# Mutating a minibinder against bacterial peptide deformylase

The target is bacterial peptide deformylase, which removes the formyl group from newly made proteins.

Target sequence: MSIVKYGEAVLRNKTKPVVDFDDRLRKTIEQMKAKMFEANGVGLAATQVGLDLALFVAKLGEEVYAFVNPVIVPLSMEKNKDEEGCLSVPGVWVEVERFERIRLRAQYPDGKEVDLELEGYHARIVQHEVDHLNGVLIIDRIPPKKRREISEQLDEIARNN

Starting design, a 63-residue minibinder: MKKVENPTEEQIEEYKKEFYKRKEENKDKDVKFSLLIPYKDKDGTTERLIILEYDKNRKKKKI

A model of the two together, with the target as the first chain:
Amino acid sequence: MSIVKYGEAVLRNKTKPVVDFDDRLRKTIEQMKAKMFEANGVGLAATQVGLDLALFVAKLGEEVYAFVNPVIVPLSMEKNKDEEGCLSVPGVWVEVERFERIRLRAQYPDGKEVDLELEGYHARIVQHEVDHLNGVLIIDRIPPKKRREISEQLDEIARNN
Amino acid sequence: MKKVENPTEEQIEEYKKEFYKRKEENKDKDVKFSLLIPYKDKDGTTERLIILEYDKNRKKKKI
């Protein structure tokens, strides 16, 4: 299992729902958790490992969660700005605006439904990962001027991929 | 970490208010604290979690 880099088509997929909550899914999730930890990240979406599945893992507080078939909604219109880096866009750090508070609905790997209220950094992590499941990267969420400033760096990533 | 199980809606709001009060009181301090509230909805069918965290000097990590 390797992390897919900017330029690869799978990063632009809109993912398919998971319908089978079986041992293969749980093994995939454990591999994703291990890859996220190895890469020293706090989130990893299935498309970042070449899988067209509505699935991500994230460290929220002291624990690492896996969320399947996630749906998010903002709990208010309040937003914040902070720097984000992405394991699939190495060397790139950009300021991204996110909702301060969200609600996440998903299933755990065993299929049990869960509903989370998240704020701040945890809300930011989840919004970033759900973007991946919709084919959206952090470079899509910056002003055109900022996007142009990093375009050579992005071309380099794509060529070396 | 403060863990509260099966609180009423009123208790949930009170715990959230206390968290935000503590966050404001400590906004300039190098401290870390969190609030985890697992509970079930009124129908008892959906697990719900509220996870709130303050960490002034959190290290940057890739998301």
């Amino acid at each position: 299992m390797s992390i897919v880099k900017y330029g690869e088509a799978v990063l632009r997929n809109k993912t398919k729902p998971v319908v089978d909550f079986d041992d293969r899914l749980r093994k995939t999730i454990e591999q994703m958790k291990a890859k996220m930890f190895e890469a020293n990240g706090v989130g990893l979406a299935a498309t970042q490992v070449g899988l067209d599945l509505a699935l991500f893992v994230a460290k929220l507080g002291e624990e690492v969660y896996a969320f399947v078939n996630p749906v998010i909604v903002p709990l208010s219109m309040e937003k914040n700005k902070d720097e984000e880096g992405c394991l699939s866009v190495p060397g790139v750090w950009v300021e991204v605006e996110r909702f301060e508070r969200i609600r996440l609905r998903a299933q755990y790997p065993d299929g049990k439904e869960v509903d989370l209220e998240l704020e701040g950094y945890h809300a930011r992590i989840v919004q970033h990962e759900v973007d991946h499941l919709n084919g959206v990267l952090i470079i899509d969420r910056i002003p055109p001027k900022k996007r142009r400033e990093i375009s050579e760096q992005l071309d380099e990533i794509a060529r070396n991929n | 970490m403060k863990k509260v199980e099966n609180p009423t809606e009123e208790q949930i709001e009170e715990y959230k208010k206390e968290f935000y009060k503590r966050k404001e009181e400590n906004k300039d301090k190098d401290v870390k604290f969190s609030l985890l509230i697992p509970y079930k909805d009124k129908d008892g069918t959906t697990e719900r979690l509220i996870i709130l965290e303050y960490d002034k000097n959190r290290k940057k990590k890739k998301i």

All structures and binding effects here are computed, not measured. The binder's third strand pairs with a target strand through backbone hydrogen bonds to D115 and E117. Its first helix reaches target E117 and E119, and its C-terminal tail lies among target V42, G85–L87, W93 and the helix bearing H128. Each trial mutates the template, meaning the best design so far.

Trial 1. What follows from E47Q in the third strand and R58F in the tail? Prediction: the pair is very harmful. Binder E47 lay against target Y108, while R58 formed a salt bridge with target D82 and touched Y121. Both charges disappear, but the variant has no reliable pose to show whether either matters.

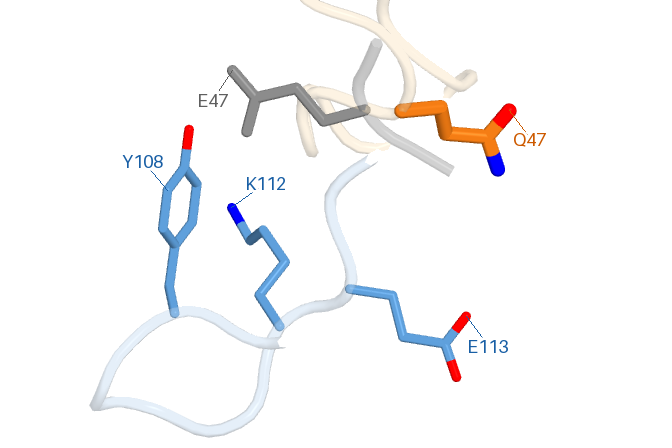
E47Q near target Y108, K112 and E113, with old side chains gray, new ones orange and target residues blue. The close-ups each come from a single predicted structure, whose polar contacts are dashed; the text counts only contacts that most of the models share.

Trial 2. How do K16A in the first helix and L49A in the third strand fare? Prediction: a much weaker binder is expected. Alanine can neither keep K16's salt bridge with target E117 nor match L49's reach toward target L116. Either loss might explain why no dependable pose emerges.

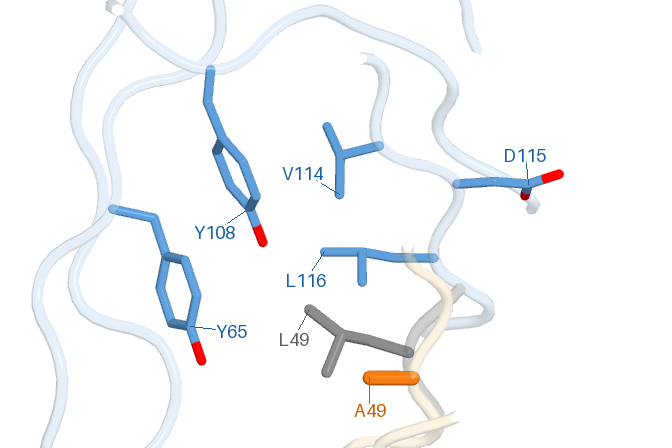
L49A near target Y65, Y108 and L116.

Trial 3. What do R58K and K60I do in the tail? Prediction: together they are strongly harmful. Position 58 stays positive near target D82. Isoleucine at 60 might still touch target W93 but cannot keep the salt bridge to E83. The pose is uncertain, and so is the cause.

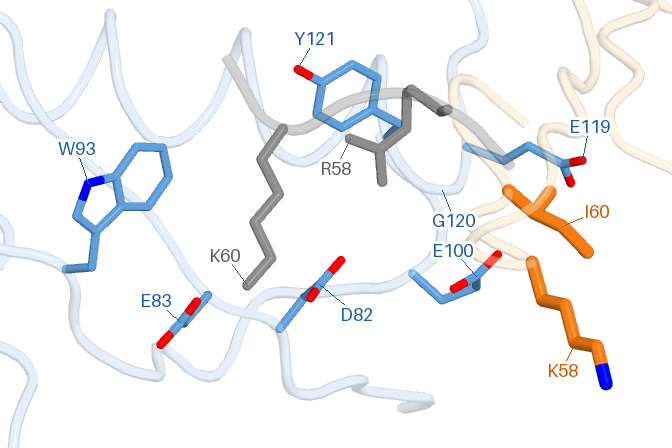
R58K and K60I near target D82, E83, W93 and Y121.

Trial 4. What about Y20H in the first helix, R48L in the third strand and K61S in the tail? Prediction: binding is expected to be far weaker, with no trustworthy pose. Binder Y20 hydrogen-bonded to target E119, R48 paired with D115, and K61 touched V42. Leucine removes a possible repulsion from target R103 and R105, but forfeits the salt bridge too.

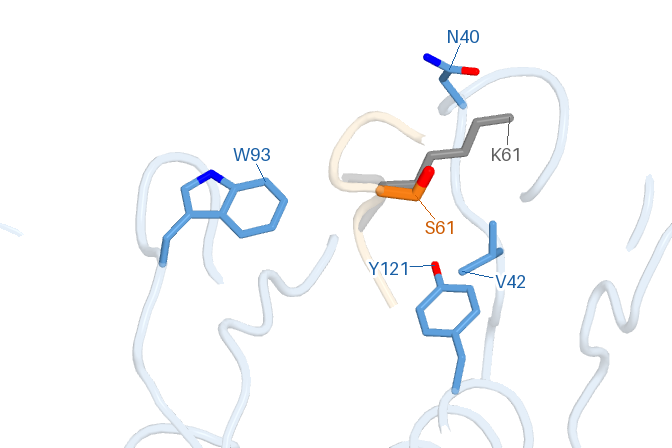
K61S near target N40, V42, W93 and Y121.

Trial 5. How does the binder respond to F19Y in the first helix with L49M and E53I in the third strand? Prediction: the combination is very harmful, leaving its placement unresolved. Binder F19 only grazed target E119. Methionine is greasy like L49 but more flexible, while isoleucine cannot make E53's hydrogen bond to target H122, a plausible cost.

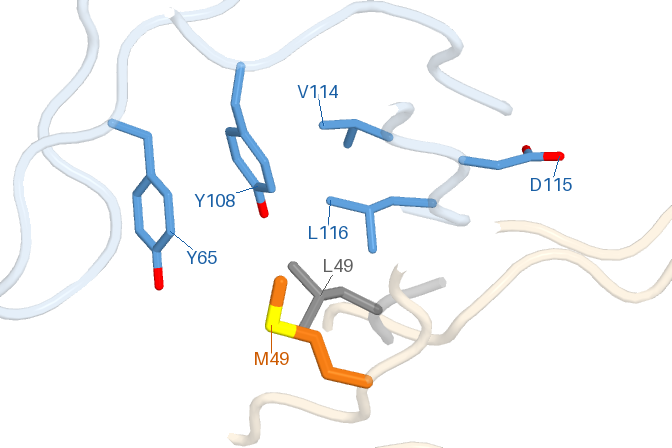
L49M near target Y65, V114 and L116.

Trial 6. What comes of K23I in the first helix with R48A and I51L in the third strand? Prediction: this is expected to be a far weaker binder, without a settled pose. Binder K23 hardly reached the target, but R48 had its salt bridge to target D115 and I51 nestled among L60, Y65 and L118. Leucine branches differently from isoleucine and may fit there less well.

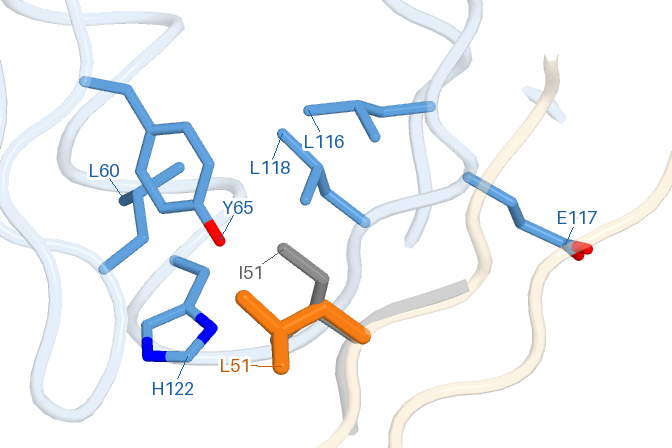
I51L near target L60, Y65 and L118.

Trial 7. What is the effect of I51E in the third strand and I63N at the C-terminus? Prediction: it is severely harmful, and no credible pose remains. Binder I51 occupied a hydrophobic patch, and I63 rested against target E84, R124, I125 and H128. Burying a charge or an amide in their place probably costs water contacts that the target does not replace.

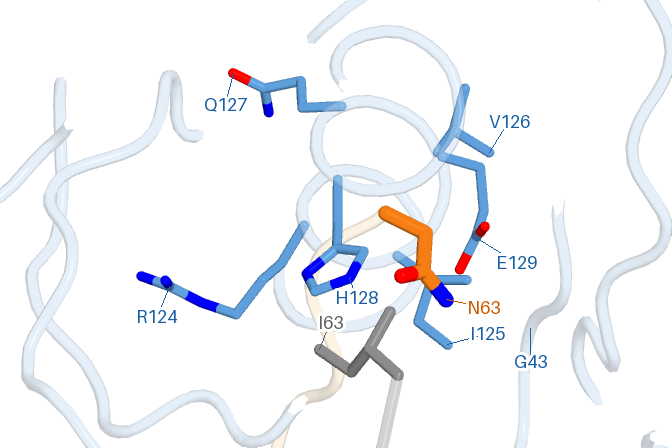
I63N near target R124, I125 and H128.

Trial 8. How do Y20F in the first helix and the strand mutations L49A and I51V combine? Prediction: they are expected to give a much weaker binder with an uncertain pose. Phenylalanine lacks the hydroxyl for bonding to target E119, and the smaller strand residues offer less surface to target L116 and L118. These losses cannot be separated.

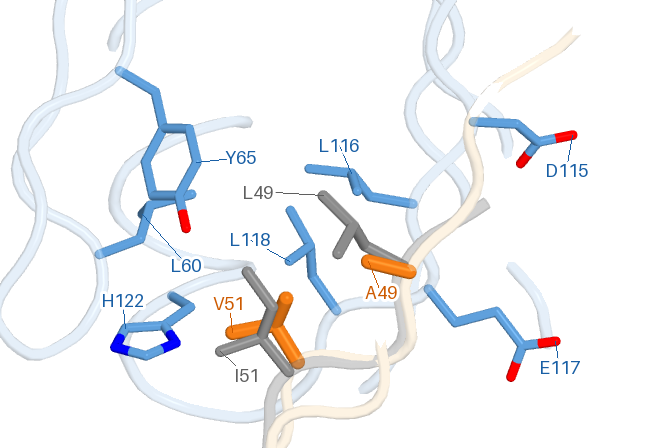
L49A and I51V near target L60, Y65, L116 and L118.

Trial 9. What happens with L49V and E53L in the third strand? Prediction: the two are highly harmful, and the complex cannot be placed reliably. Valine suits strands but may fall short of target L116. Leucine at 53 removes a negative charge near target E62, along with the hydrogen bond to H122.

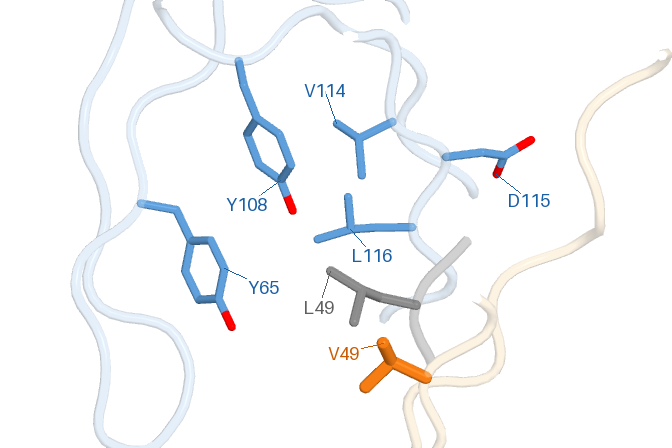
L49V near target Y65, V114 and L116.

Trial 10. What do E47I and L49D do to that strand? Prediction: a far weaker binder is expected, again lacking a firm pose. Isoleucine replaces the glutamate beside target Y108. Aspartate puts a charge against hydrophobic target L116, which may also unsettle the backbone pairing with D115 and E117.

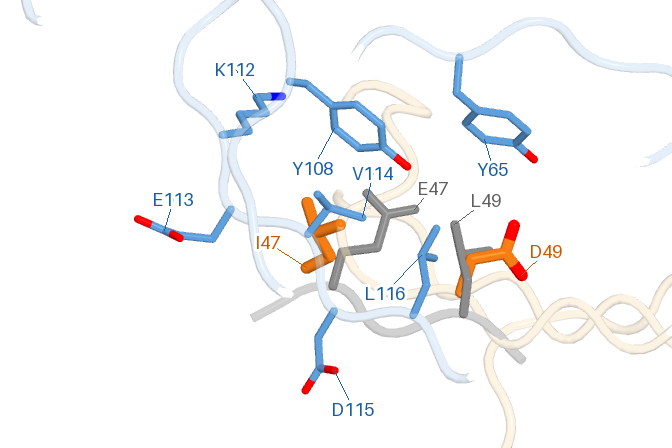
E47I and L49D near target Y108, D115 and L116.

Trial 11. How do K61E and K62L in the tail fare? Prediction: the pair is helpful and becomes the template. Binder E61 still touches target V42 and adds a hydrogen bond to Y121. L62 keeps lysine's backbone bond to V42 and its contacts with G85, C86, L87 and W93, a largely nonpolar site that plausibly prefers leucine. Binder I63 also gains contact with target V42 and Y121, and L49 with Y65. Neither mutation can be credited alone.

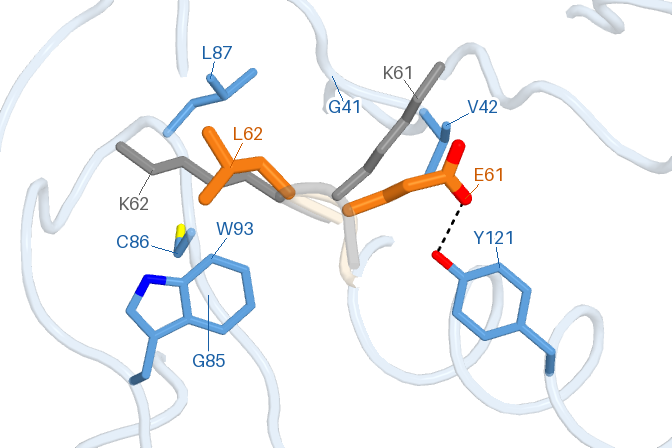
K61E and K62L near target V42, L87, W93 and Y121.

Trial 12. What follows from I51V and L52I in the third strand? Prediction: these are very harmful. The binder shifts, and V51 loses both I51's hydrophobic contacts and its backbone bond to target E117. Position 52 moves from target E119 to G61 and H122. Binder K23 and K32 find new salt bridges, apparently without making up for the disturbed strand.

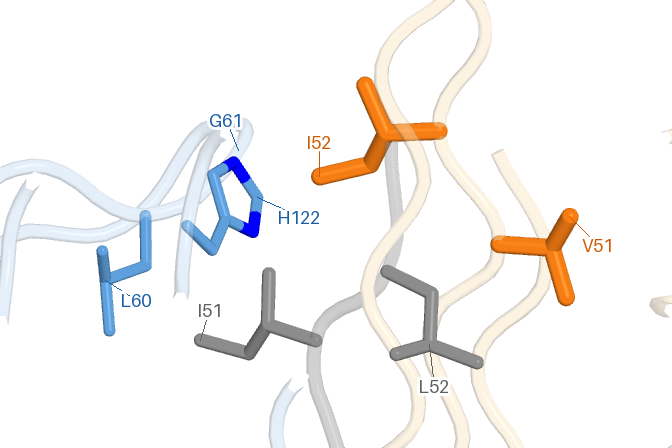
I51V and L52I near target L60, G61 and H122.

Trial 13. What about K2L in the first strand, E18M in the first helix and R58P in the tail? Prediction: a much weaker binder is expected. Positions 2 and 18 have no lasting target contact before or after. Proline gives up R58's contacts with target D82 and Y121, and binder K32 loses its salt bridge to target E62. These contacts alone do not establish the cause.

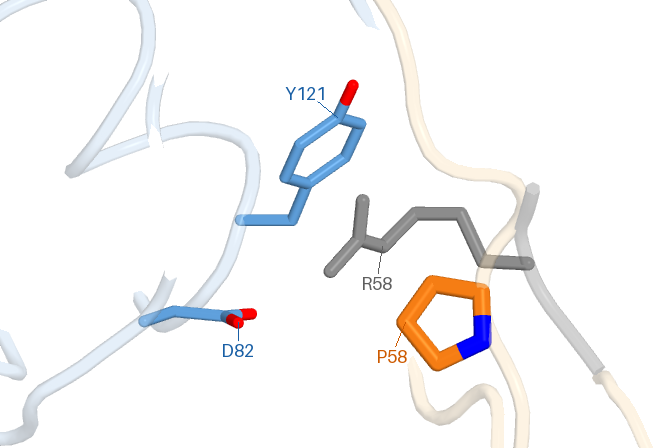
R58P near target D82 and Y121.

Trial 14. How does the tail respond to R58Y, E61I and I63Y? Prediction: the set is strongly harmful, with no reliable pose. Tyrosine drops R58's charge near target D82, and isoleucine cannot keep E61's hydrogen bond to target Y121. A bulky ring at 63 may crowd the site beside target I125 and H128.

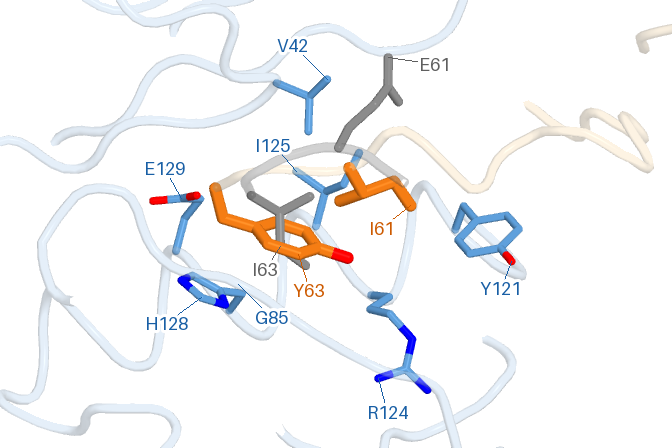
E61I and I63Y near target V42, Y121, I125 and H128.

Trial 15. What comes of E18M in the first helix, P38R in the second strand and R58P in the tail? Prediction: this is expected to be a much stronger binder, and it becomes the template. Where P38 had no steady contact, R38 forms a salt bridge with target E63, as binder K3 now does too. M18 and P58 make no lasting contact, and the bridges to target D82 and E62 are lost, as in trial 13. That trial differs only in carrying K2L instead of P38R, which points to R38, although K2L may have done harm of its own.

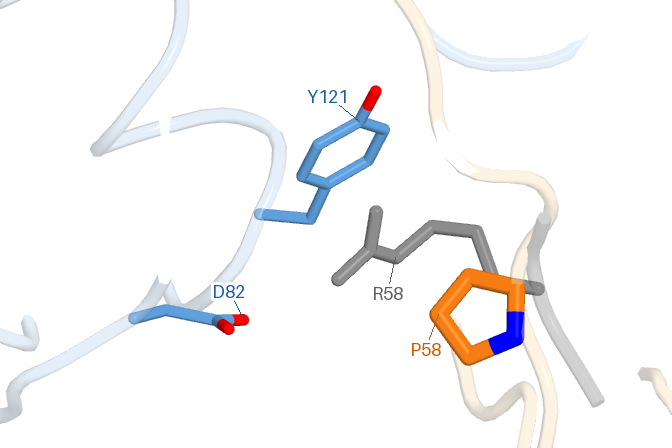
R58P beside target D82 and Y121.

Trial 16. What do T46I, just before the third strand, and E47S and I50K within it do? Prediction: they are very harmful, so the template stands. Binder I46 trades contacts with target E113 and V114 for a backbone bond to Y108. S47 loses E47's hydrogen bonds to target Y108, E113 and D115. K50 only brushes target E117, where I50 sat snugly, despite their opposite charges. The strand pairing appears to fray.

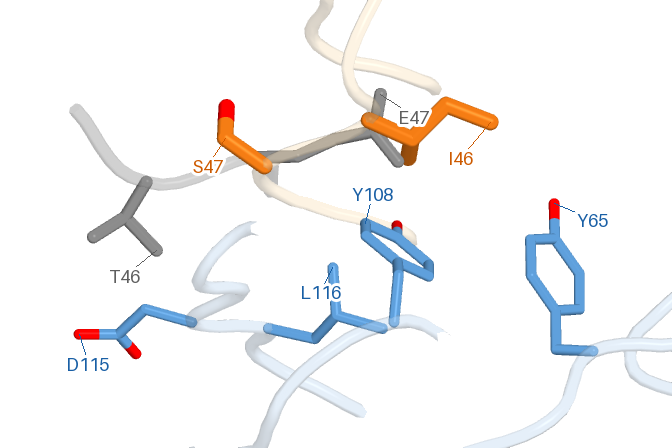
T46I and E47S near target Y108, D115 and L116.

The best design comes from trial 15 and carries E18M, P38R, R58P, K61E and K62L. It has a confidently modelled interface and is predicted to bind much more strongly than the starting design.

Final sequence: MKKVENPTEEQIEEYKKMFYKRKEENKDKDVKFSLLIRYKDKDGTTERLIILEYDKNPKKELI

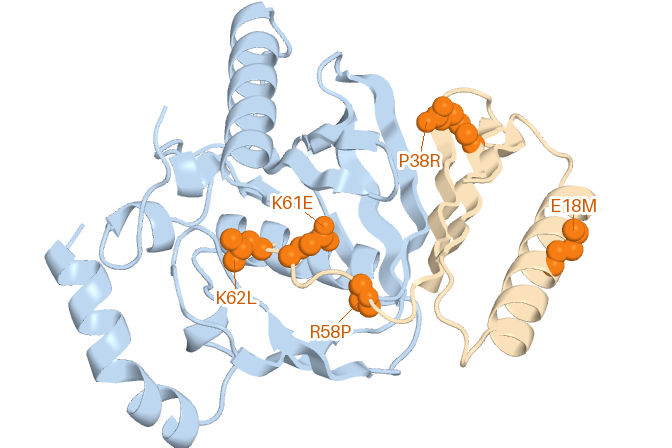
The final complex, with the target pale blue, the binder pale orange and side chains changed from the start as orange spheres.

The predictions favor an intact binder strand at 47–53, paired with target E113–E117. Leucine at 49 and isoleucine at 51 cover target L60, Y65, L116 and L118, while glutamates at 47 and 53 hydrogen-bond to target Y108 and H122. Binder K16, Y20 and R48 supply partners for target E117, E119 and D115.

In the tail, they favor a hydrogen-bond acceptor at 61 for target Y121, leucine at 62 by target L87 and W93, and isoleucine at 63 by target I125 and H128. Positive side chains at 38 and 3 suit target E63, whereas the salt bridge from position 58 appears dispensable.

They disfavor shrinking, reshaping or charging positions 49 and 51, and putting polar or bulky residues at 63. Because every trial combined mutations, these preferences for individual positions remain inferences.